Mutational analysis of a minibinder designed against VapC45

The target is the VapC45 PIN-like domain-containing protein from Flavobacteriaceae.

Target sequence: MIIYFDENMPPHLAKGFRTIQNVENLKRKGKVFEIELLKDKFGYGVKDIEWIAQLKNNNSFIITRDIHLDKRKDEIAAYHEAGIGLFFIRGASKKANLSVWDMLLILSKQWEEIIKIVSTRKTPFSFQVTYSGKPKQMR

Starting binder sequence: GKKKKKLTREERKERLERRLARAKIVVATMLEDPDLSPEEKKEIRDEYDKRLNSPDGLEKEIDDE

Predicted complex (target, then binder):
Amino acid sequence: MIIYFDENMPPHLAKGFRTIQNVENLKRKGKVFEIELLKDKFGYGVKDIEWIAQLKNNNSFIITRDIHLDKRKDEIAAYHEAGIGLFFIRGASKKANLSVWDMLLILSKQWEEIIKIVSTRKTPFSFQVTYSGKPKQMR
Amino acid sequence: GKKKKKLTREERKERLERRLARAKIVVATMLEDPDLSPEEKKEIRDEYDKRLNSPDGLEKEIDDE
């Protein structure tokens, strides 16, 4: 199973959580989760429709920021039609730009719940991930 | 969700320790990344010292869940 960090996420943050999950994969007899950067897998300039089709029904998941959701409506629908699970990282304010530190703290706190959701929930889904409380399902 | 099972103090402490360990690994990874400038690494190091490496202030705030 592959969890992708979207272009909207800092690459260095994604590399850090890949390091964490690579160690966790060695400790478990359960499912192995690869952590990838979406841009590294498909490159720049490839249209969403093209790489979404490659992910279709392939147990793929995307972590991204909860920004401009109304502009991303068609993209989110395409992800769901492809059987993709989504995690939207959100701060306390709807408009607040999340710092790298805000995202680090949120993901560090919620990583085990994200992996539990990936391991146990049927796709497609969308979850909002915040610092307070467990991830909340949106759809 | 959180209504199913109330965490003990020991379970909350173990969760906090795992959260802090994850944050430490991420910081270490970022500080080793050659694509980050010395200024960006200094900011990361300063934020780590301020927020996560403080034995009483930040740990207490994280434990408030």
């Amino acid at each position: 199973m592959i969890i992708y960090f979207d272009e909207n996420m800092p690459p260095h943050l994604a590399k850090g959580f890949r390091t964490i999950q690579n160690v966790e994969n060695l400790k478990r007899k359960g499912k192995v989760f690869e952590i990838e950067l979406l841009k590294d897998k498909f490159g720049y300039g490839v249209k969403d429709i093209e790489w979404i089709a490659q992910l279709k029904n392939n147990n793929s998941f995307i972590i991204t920021r909860d920004i401009h959701l109304d502009k991303r409506k068609d993209e989110i629908a395409a992800y769901h039609e492809a059987g993709i699970g989504l995690f939207f990282i959100r701060g306390a304010s709807k408009k607040a730009n999340l710092s790298v530190w805000d995202m680090l703290l949120i993901l560090s706190k919620q990583w085990e719940e994200i992996i539990k959701i990936v391991s146990t929930r049927k796709t497609p889904f969308s979850f909002q991930v915040t610092y307070s409380g467990k991830p909340k399902q949106m759809r | 969700g959180k209504k199913k099972k109330k965490l003990t103090r020991e379970e909350r402490k173990e969760r906090l320790e795992r959260r802090l360990a994850r944050a430490k690994i991420v910081v270490a990874t970022m500080l080793e990344d050659p694509d980050l400038s010395p200024e960006e690494k200094k900011e990361i190091r300063d934020e780590y010292d301020k927020r996560l490496n403080s034995p009483d202030g930040l740990e207490k705030e994280i434990d408030d869940e």

All structures here are predictions, and every binding outcome is computed from their interfaces rather than measured.

Step 1 introduces R19→T and R22→V into the starting binder, and predicted binding is unchanged. On the first helix, threonine 19 still packs against target K109 without bringing a like charge near it, but loses the hydrogen bond to target Y131. Valine 22 keeps target I20 and S108 while giving up W111, the salt bridge to E112 and a hydrogen bond to the S108 backbone. Relief of repulsion may offset these losses. Neither mutation is kept.

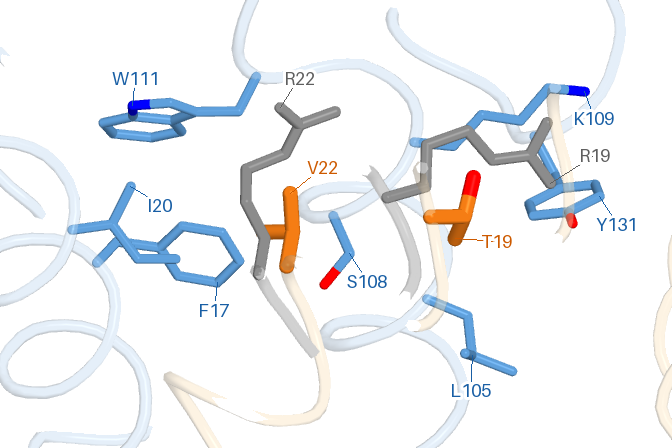
R19→T and R22→V near target I20, S108, K109 and W111, with old side chains in gray, new ones in orange and target residues in blue. Throughout, dashed lines are the polar contacts of just the one model drawn; a bond that most other predictions lack is treated as absent in the text.

In step 2, R18→Y with R22→K scores below the starting design. Tyrosine 18 rests against target E112 but cannot replace the salt bridge. Lysine 22 preserves its own bridge to E112, yet no longer reaches target W111 or bonds to the S108 backbone. Since larger losses at position 22 are tolerated in step 1, the missing charge at 18 may contribute.

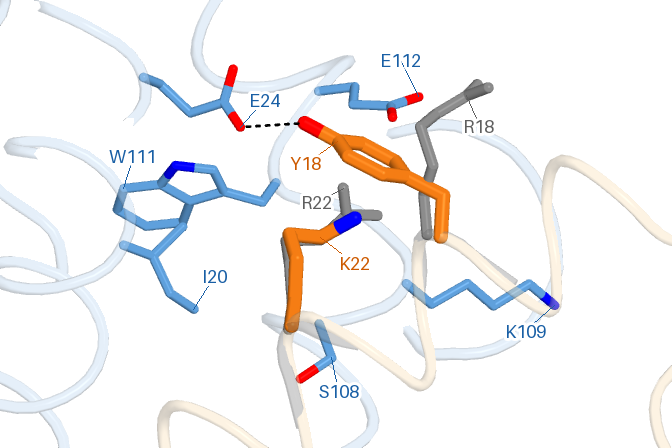
R18→Y and R22→K beside target I20, S108, W111 and E112.

Step 3 pairs Y48→W with E65→D and makes no clear difference to predicted binding. Either aromatic ring on the second helix packs against target W101. The shorter acid at the binder's C-terminus loses the salt bridge to target K109, suggesting that this bridge is dispensable or its loss compensated. The starting design remains the current lead.

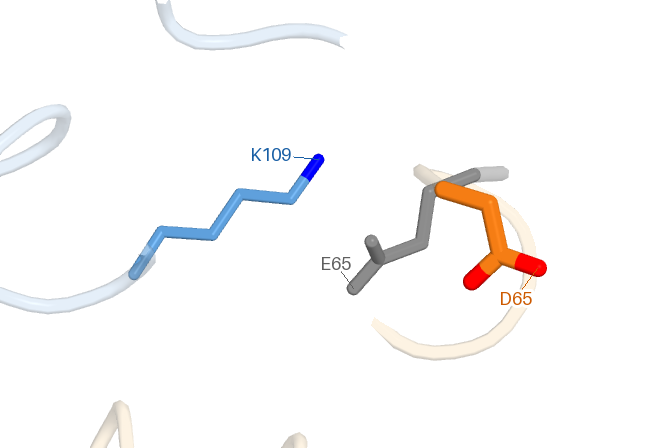
E65→D next to target K109.

The step 4 combination, E14→R, R15→Y and M30→Y, is expected to reduce affinity and is dropped. Binder position 14 has no stable contact in either form, and tyrosine 15 only grazes target K109 and E112. Tyrosine 30 extends the methionine's contact with target H12 to L13 and V100, so the contacts do not explain the decline.

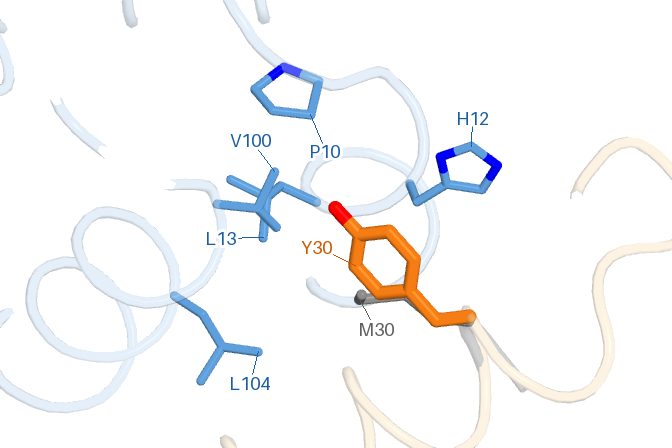
M30→Y among target H12, L13, V100 and L104.

Step 5 applies I25→V and E47→K, and predicted binding is improved. Valine 25 covers target T19 and I20 as isoleucine did, and position 47 still lies against target W101. The changes come elsewhere: binder V27 moves from target W101 to L104, M30 reaches target V100, and R51 hydrogen-bonds to target Y131, while the D33 salt bridge to target K15 lapses. A small reseating of the helices may underlie the gain. This variant becomes the current lead.

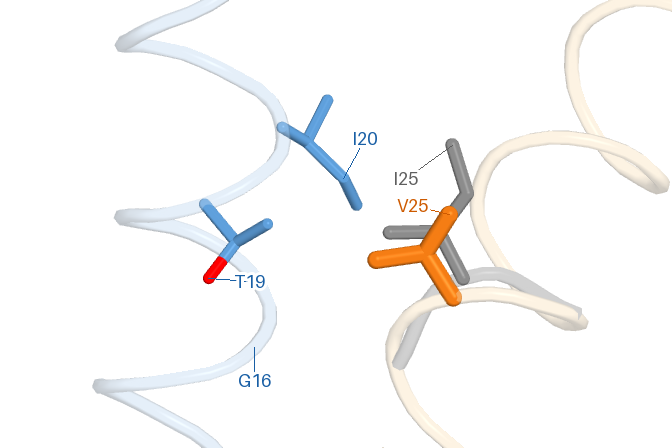
I25→V facing target G16, T19 and I20.

With V26→D, K47→I and E61→D, step 6 scores far below the current lead. No reliable binding pose emerges. In the lead, binder V26 sits against target G16, F17 and L104, a nonpolar patch where burying a carboxylate should be costly. That is a plausible cause, although the variant also alters the contact of K47 with target W101 and shortens E61, which hydrogen-bonds to target Y131.

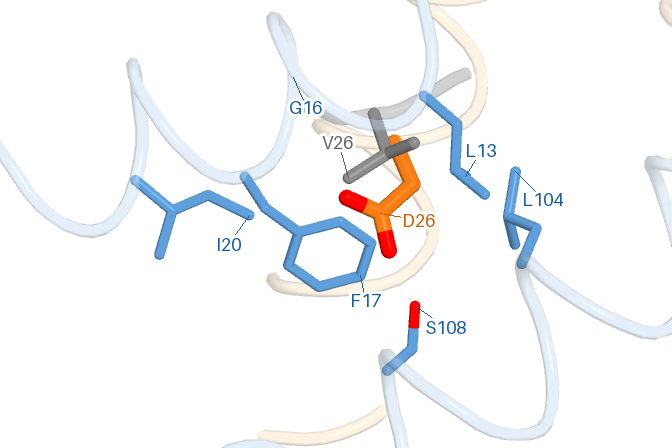
V26→D laid onto the earlier pose, near target G16, F17, I20 and L104.

Step 7 combines R19→T with T29→L and leaves predicted binding level with the current lead. Threonine 19 again avoids the like-charge approach to target K109 and packs on both it and S108. Leucine 29 trades target K15 and G16 for target T19, which binder V25 stops touching. Packing appears to be redistributed rather than strengthened, and the pair is not adopted.

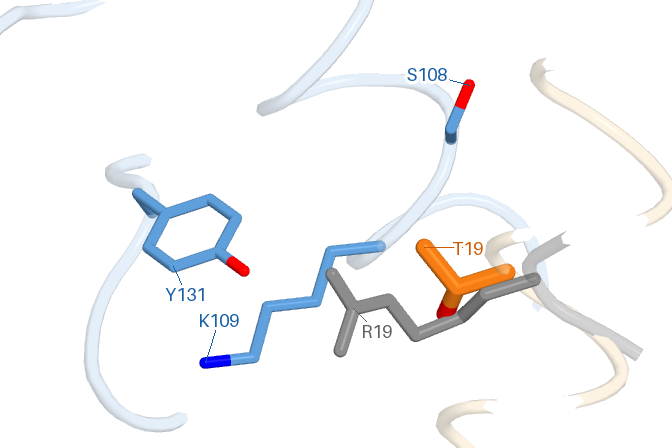
R19→T beside target S108, K109 and Y131.

V27→I, I44→L and R51→A, in step 8, have no clear effect on predicted binding. Isoleucine 27 adds target W101 to its contact with L104, and leucine 44 packs on W101, which the original only brushed. Alanine 51 gives up most of the arginine's contact with target W101 and L105, along with its hydrogen bond to Y131. Coverage of the tryptophan may simply pass between side chains. The current lead stands.

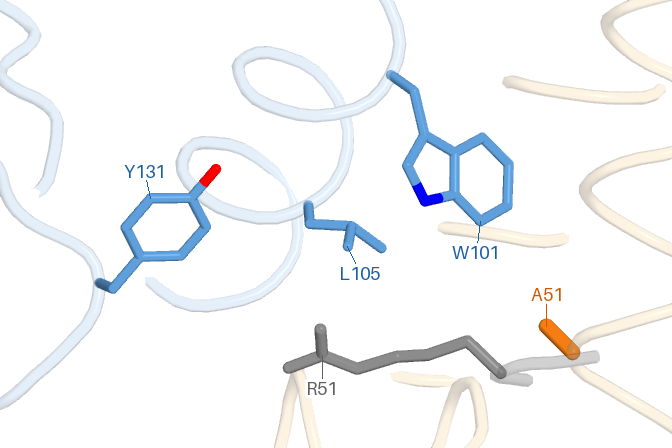
R51→A near target W101, L105 and Y131.

In step 9, D33→R and E61→D are expected to reduce affinity sharply. The complex cannot be placed with confidence. Binder D33, in the loop after the first helix, hydrogen-bonds to target H12 in the lead, and an arginine there would bring bulk and positive charge near target K15. However, E61→D is shared with step 6, so a shorter reach toward target Y131 could contribute to both results.

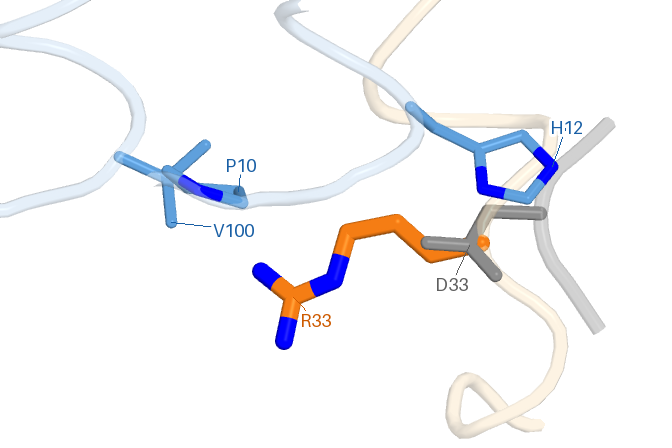
D33→R laid onto the earlier pose, near target P10, H12 and V100.

Step 10 makes R51→L and L52→K, and predicted binding holds steady. Leucine 51 retains packing on target W101 and L105 without the hydrogen bond to Y131, whereas lysine 52 loses its hold on both W101 and L105. One nonpolar side chain may be enough at this end of the second helix. Neither mutation is carried forward.

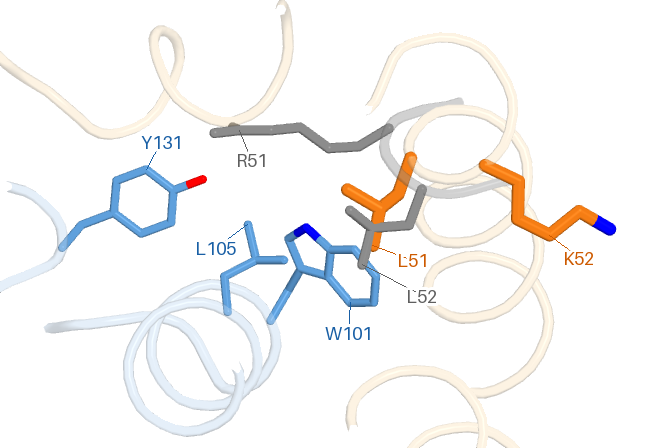
R51→L and L52→K beside target W101, L105 and Y131.

For step 11, T29→Q with D33→H performs much like the current lead in silico and is set aside. Glutamine 29 hydrogen-bonds to target T19 and the G16 backbone, while histidine 33 packs on target H12 without the aspartate's hydrogen bond. New polar bonds may yield little here because they replace bonds to water.

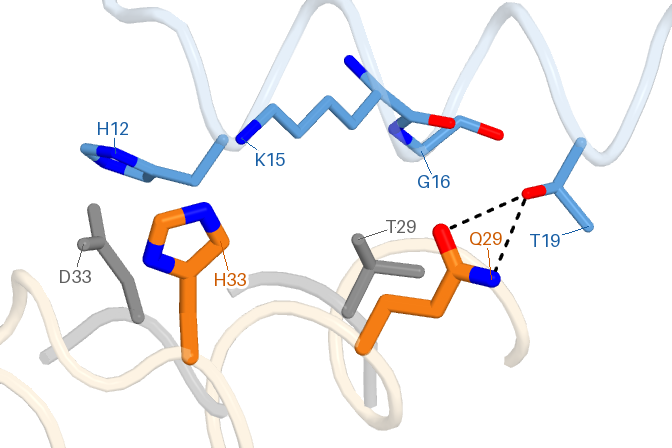
T29→Q and D33→H facing target H12, K15, G16 and T19.

Step 12, comprising A23→E and D64→S, outperforms the current lead in silico. Alanine 23 scarcely reaches target L104 and S108, whereas glutamate packs against both, probably through its methylene groups. Serine 64 loses only glancing contacts with target K109 and Y131. Binder R22 also regains packing on target S108. Better filling beneath the first helix is a reasonable explanation, though neither mutation is tested alone. Both are carried forward.

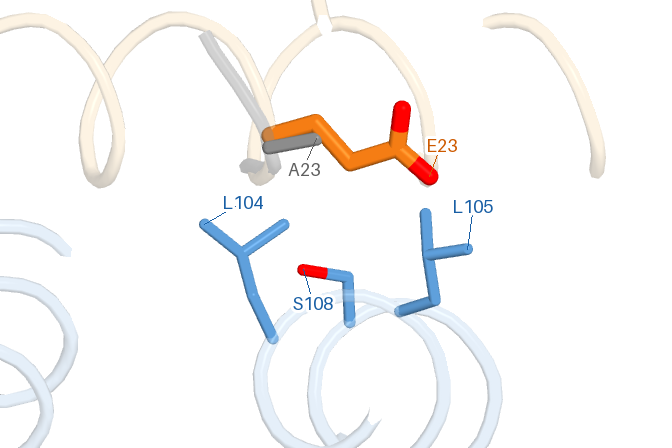
A23→E against target L104, L105 and S108.

In step 13, K5→R, R19→T and M30→Y are expected to enhance affinity. Binder position 5 stays clear of the target. Threonine 19 keeps target S108 and K109 without the charge repulsion, tyrosine 30 presents a ring to the same target H12 and V100 that methionine touched, and binder E61 gains packing on target Y131. R19→T appears earlier in neutral variants and M30→Y in an unfavorable one, so any benefit seems to depend on context. The variant becomes the current lead.

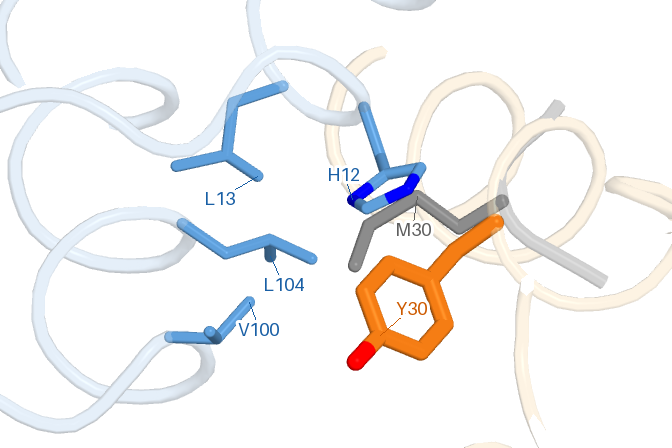
M30→Y among target H12, L13, V100 and L104.

Step 14 introduces R15→Y, R22→V and T29→L, and predicted binding is greatly reduced. No dependable pose is obtained. In the lead, binder R15 makes no stable contact, T29 lies on target K15 and G16, and R22 spans target I20, S108, W111 and E112. Valine can supply neither the reach nor the charge of that arginine, but the three effects cannot be separated.

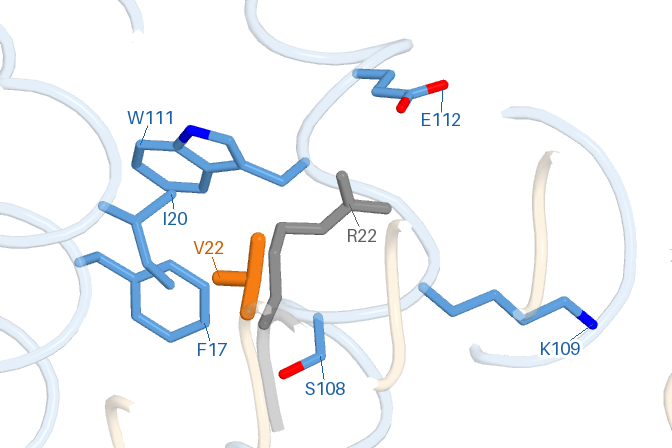
R22→V laid onto the earlier pose, near target I20, S108, W111 and E112.

The step 15 variant, K6→R, T29→E and G57→V, underperforms the current lead by a wide margin in silico. Glutamate 29 retains target G16 but loses K15, and the salt bridge from binder D33 to K15, present again in the lead, disappears. Binder positions 6 and 57 have no stable target contacts. These small changes do not account for so large a drop, and replacing G57 might instead strain the binder's third helix.

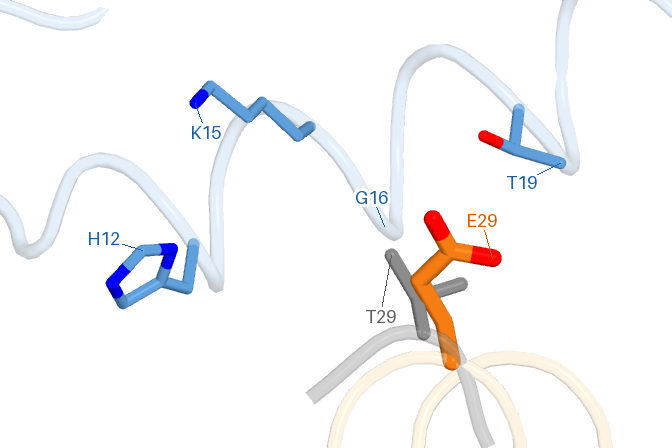
T29→E near target H12, K15, G16 and T19.

Step 16 tests R22→V and T29→L alone, and the pair scores below the current lead. The binder shifts: valine 22 moves onto target G16, F17 and L104 while keeping I20, binder V26 loses F17, and leucine 29 lands on target H12 and K15. Each mutation is tolerated in an earlier background, so R22 and T29 may jointly help hold the helix in register. The drop is milder than in step 14, suggesting that R15→Y adds a penalty there.

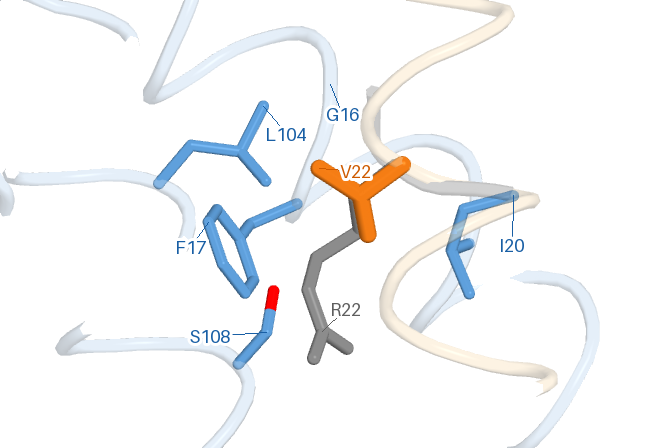
R22→V with the old binder laid onto the new pose, near target G16, F17, I20 and L104.

In step 17, R18→K, R22→H and E23→Y strongly reduce predicted binding. The binder adopts a different pose in which none of the three positions holds a stable contact. Both arginine salt bridges to target E112 are gone, as is the packing of E23 on target L104 and S108. Weaker charge pairing and crowding by tyrosine could each play a part.

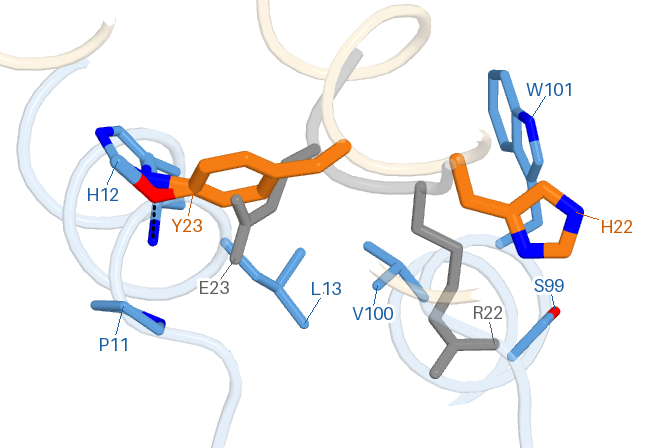
R22→H and E23→Y with the old binder laid onto the new pose, near target H12, L13, V100 and W101.

The best design overall is that of step 13, carrying K5→R, R19→T, A23→E, I25→V, M30→Y, E47→K and D64→S. It has a confidently predicted interface and scores far above the starting design.

Final binder sequence: GKKKRKLTREERKERLERTLAREKVVVATYLEDPDLSPEEKKEIRDKYDKRLNSPDGLEKEIDSE

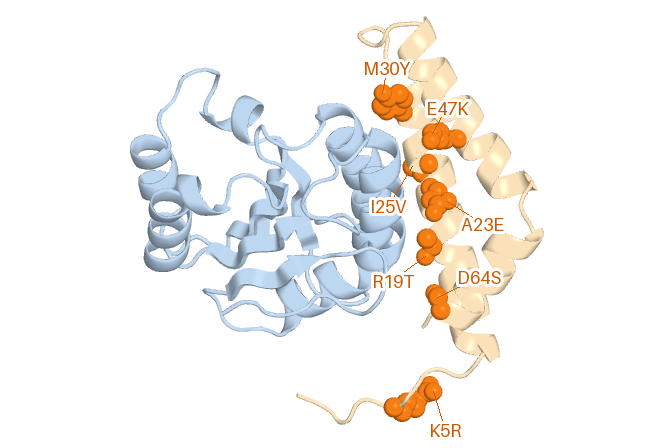
The final complex, with the target in pale blue, the binder in pale orange and side chains that differ from the start as orange spheres.

The predictions favor a binder whose first helix combines a nonpolar center with charged ends. Small hydrophobic residues at 25, 26 and 27 cover target G16, F17, T19, I20 and L104, and a longer side chain at 23 fills the space by target L104 and S108. Arginines at 18 and 22 pair with target E112, with R22 also reaching W111 and the S108 backbone, while a small neutral residue at 19 suits target K109. At the other end, binder T29, Y30 and D33 meet target H12, K15 and V100.

On the second helix, binder positions 44, 47, 48 and 51 surround target W101 and accept varied side chains with nonpolar surface. Binder E61 bonds to target Y131, and E65 pairs with target K109. The predictions argue against an acid at 26 or 29, arginine at 33, tyrosine at 15, shortening E61, valine replacing G57, and replacing R22 together with R18 or T29. These cautions come from combined mutations, so the cost of each alone remains uncertain.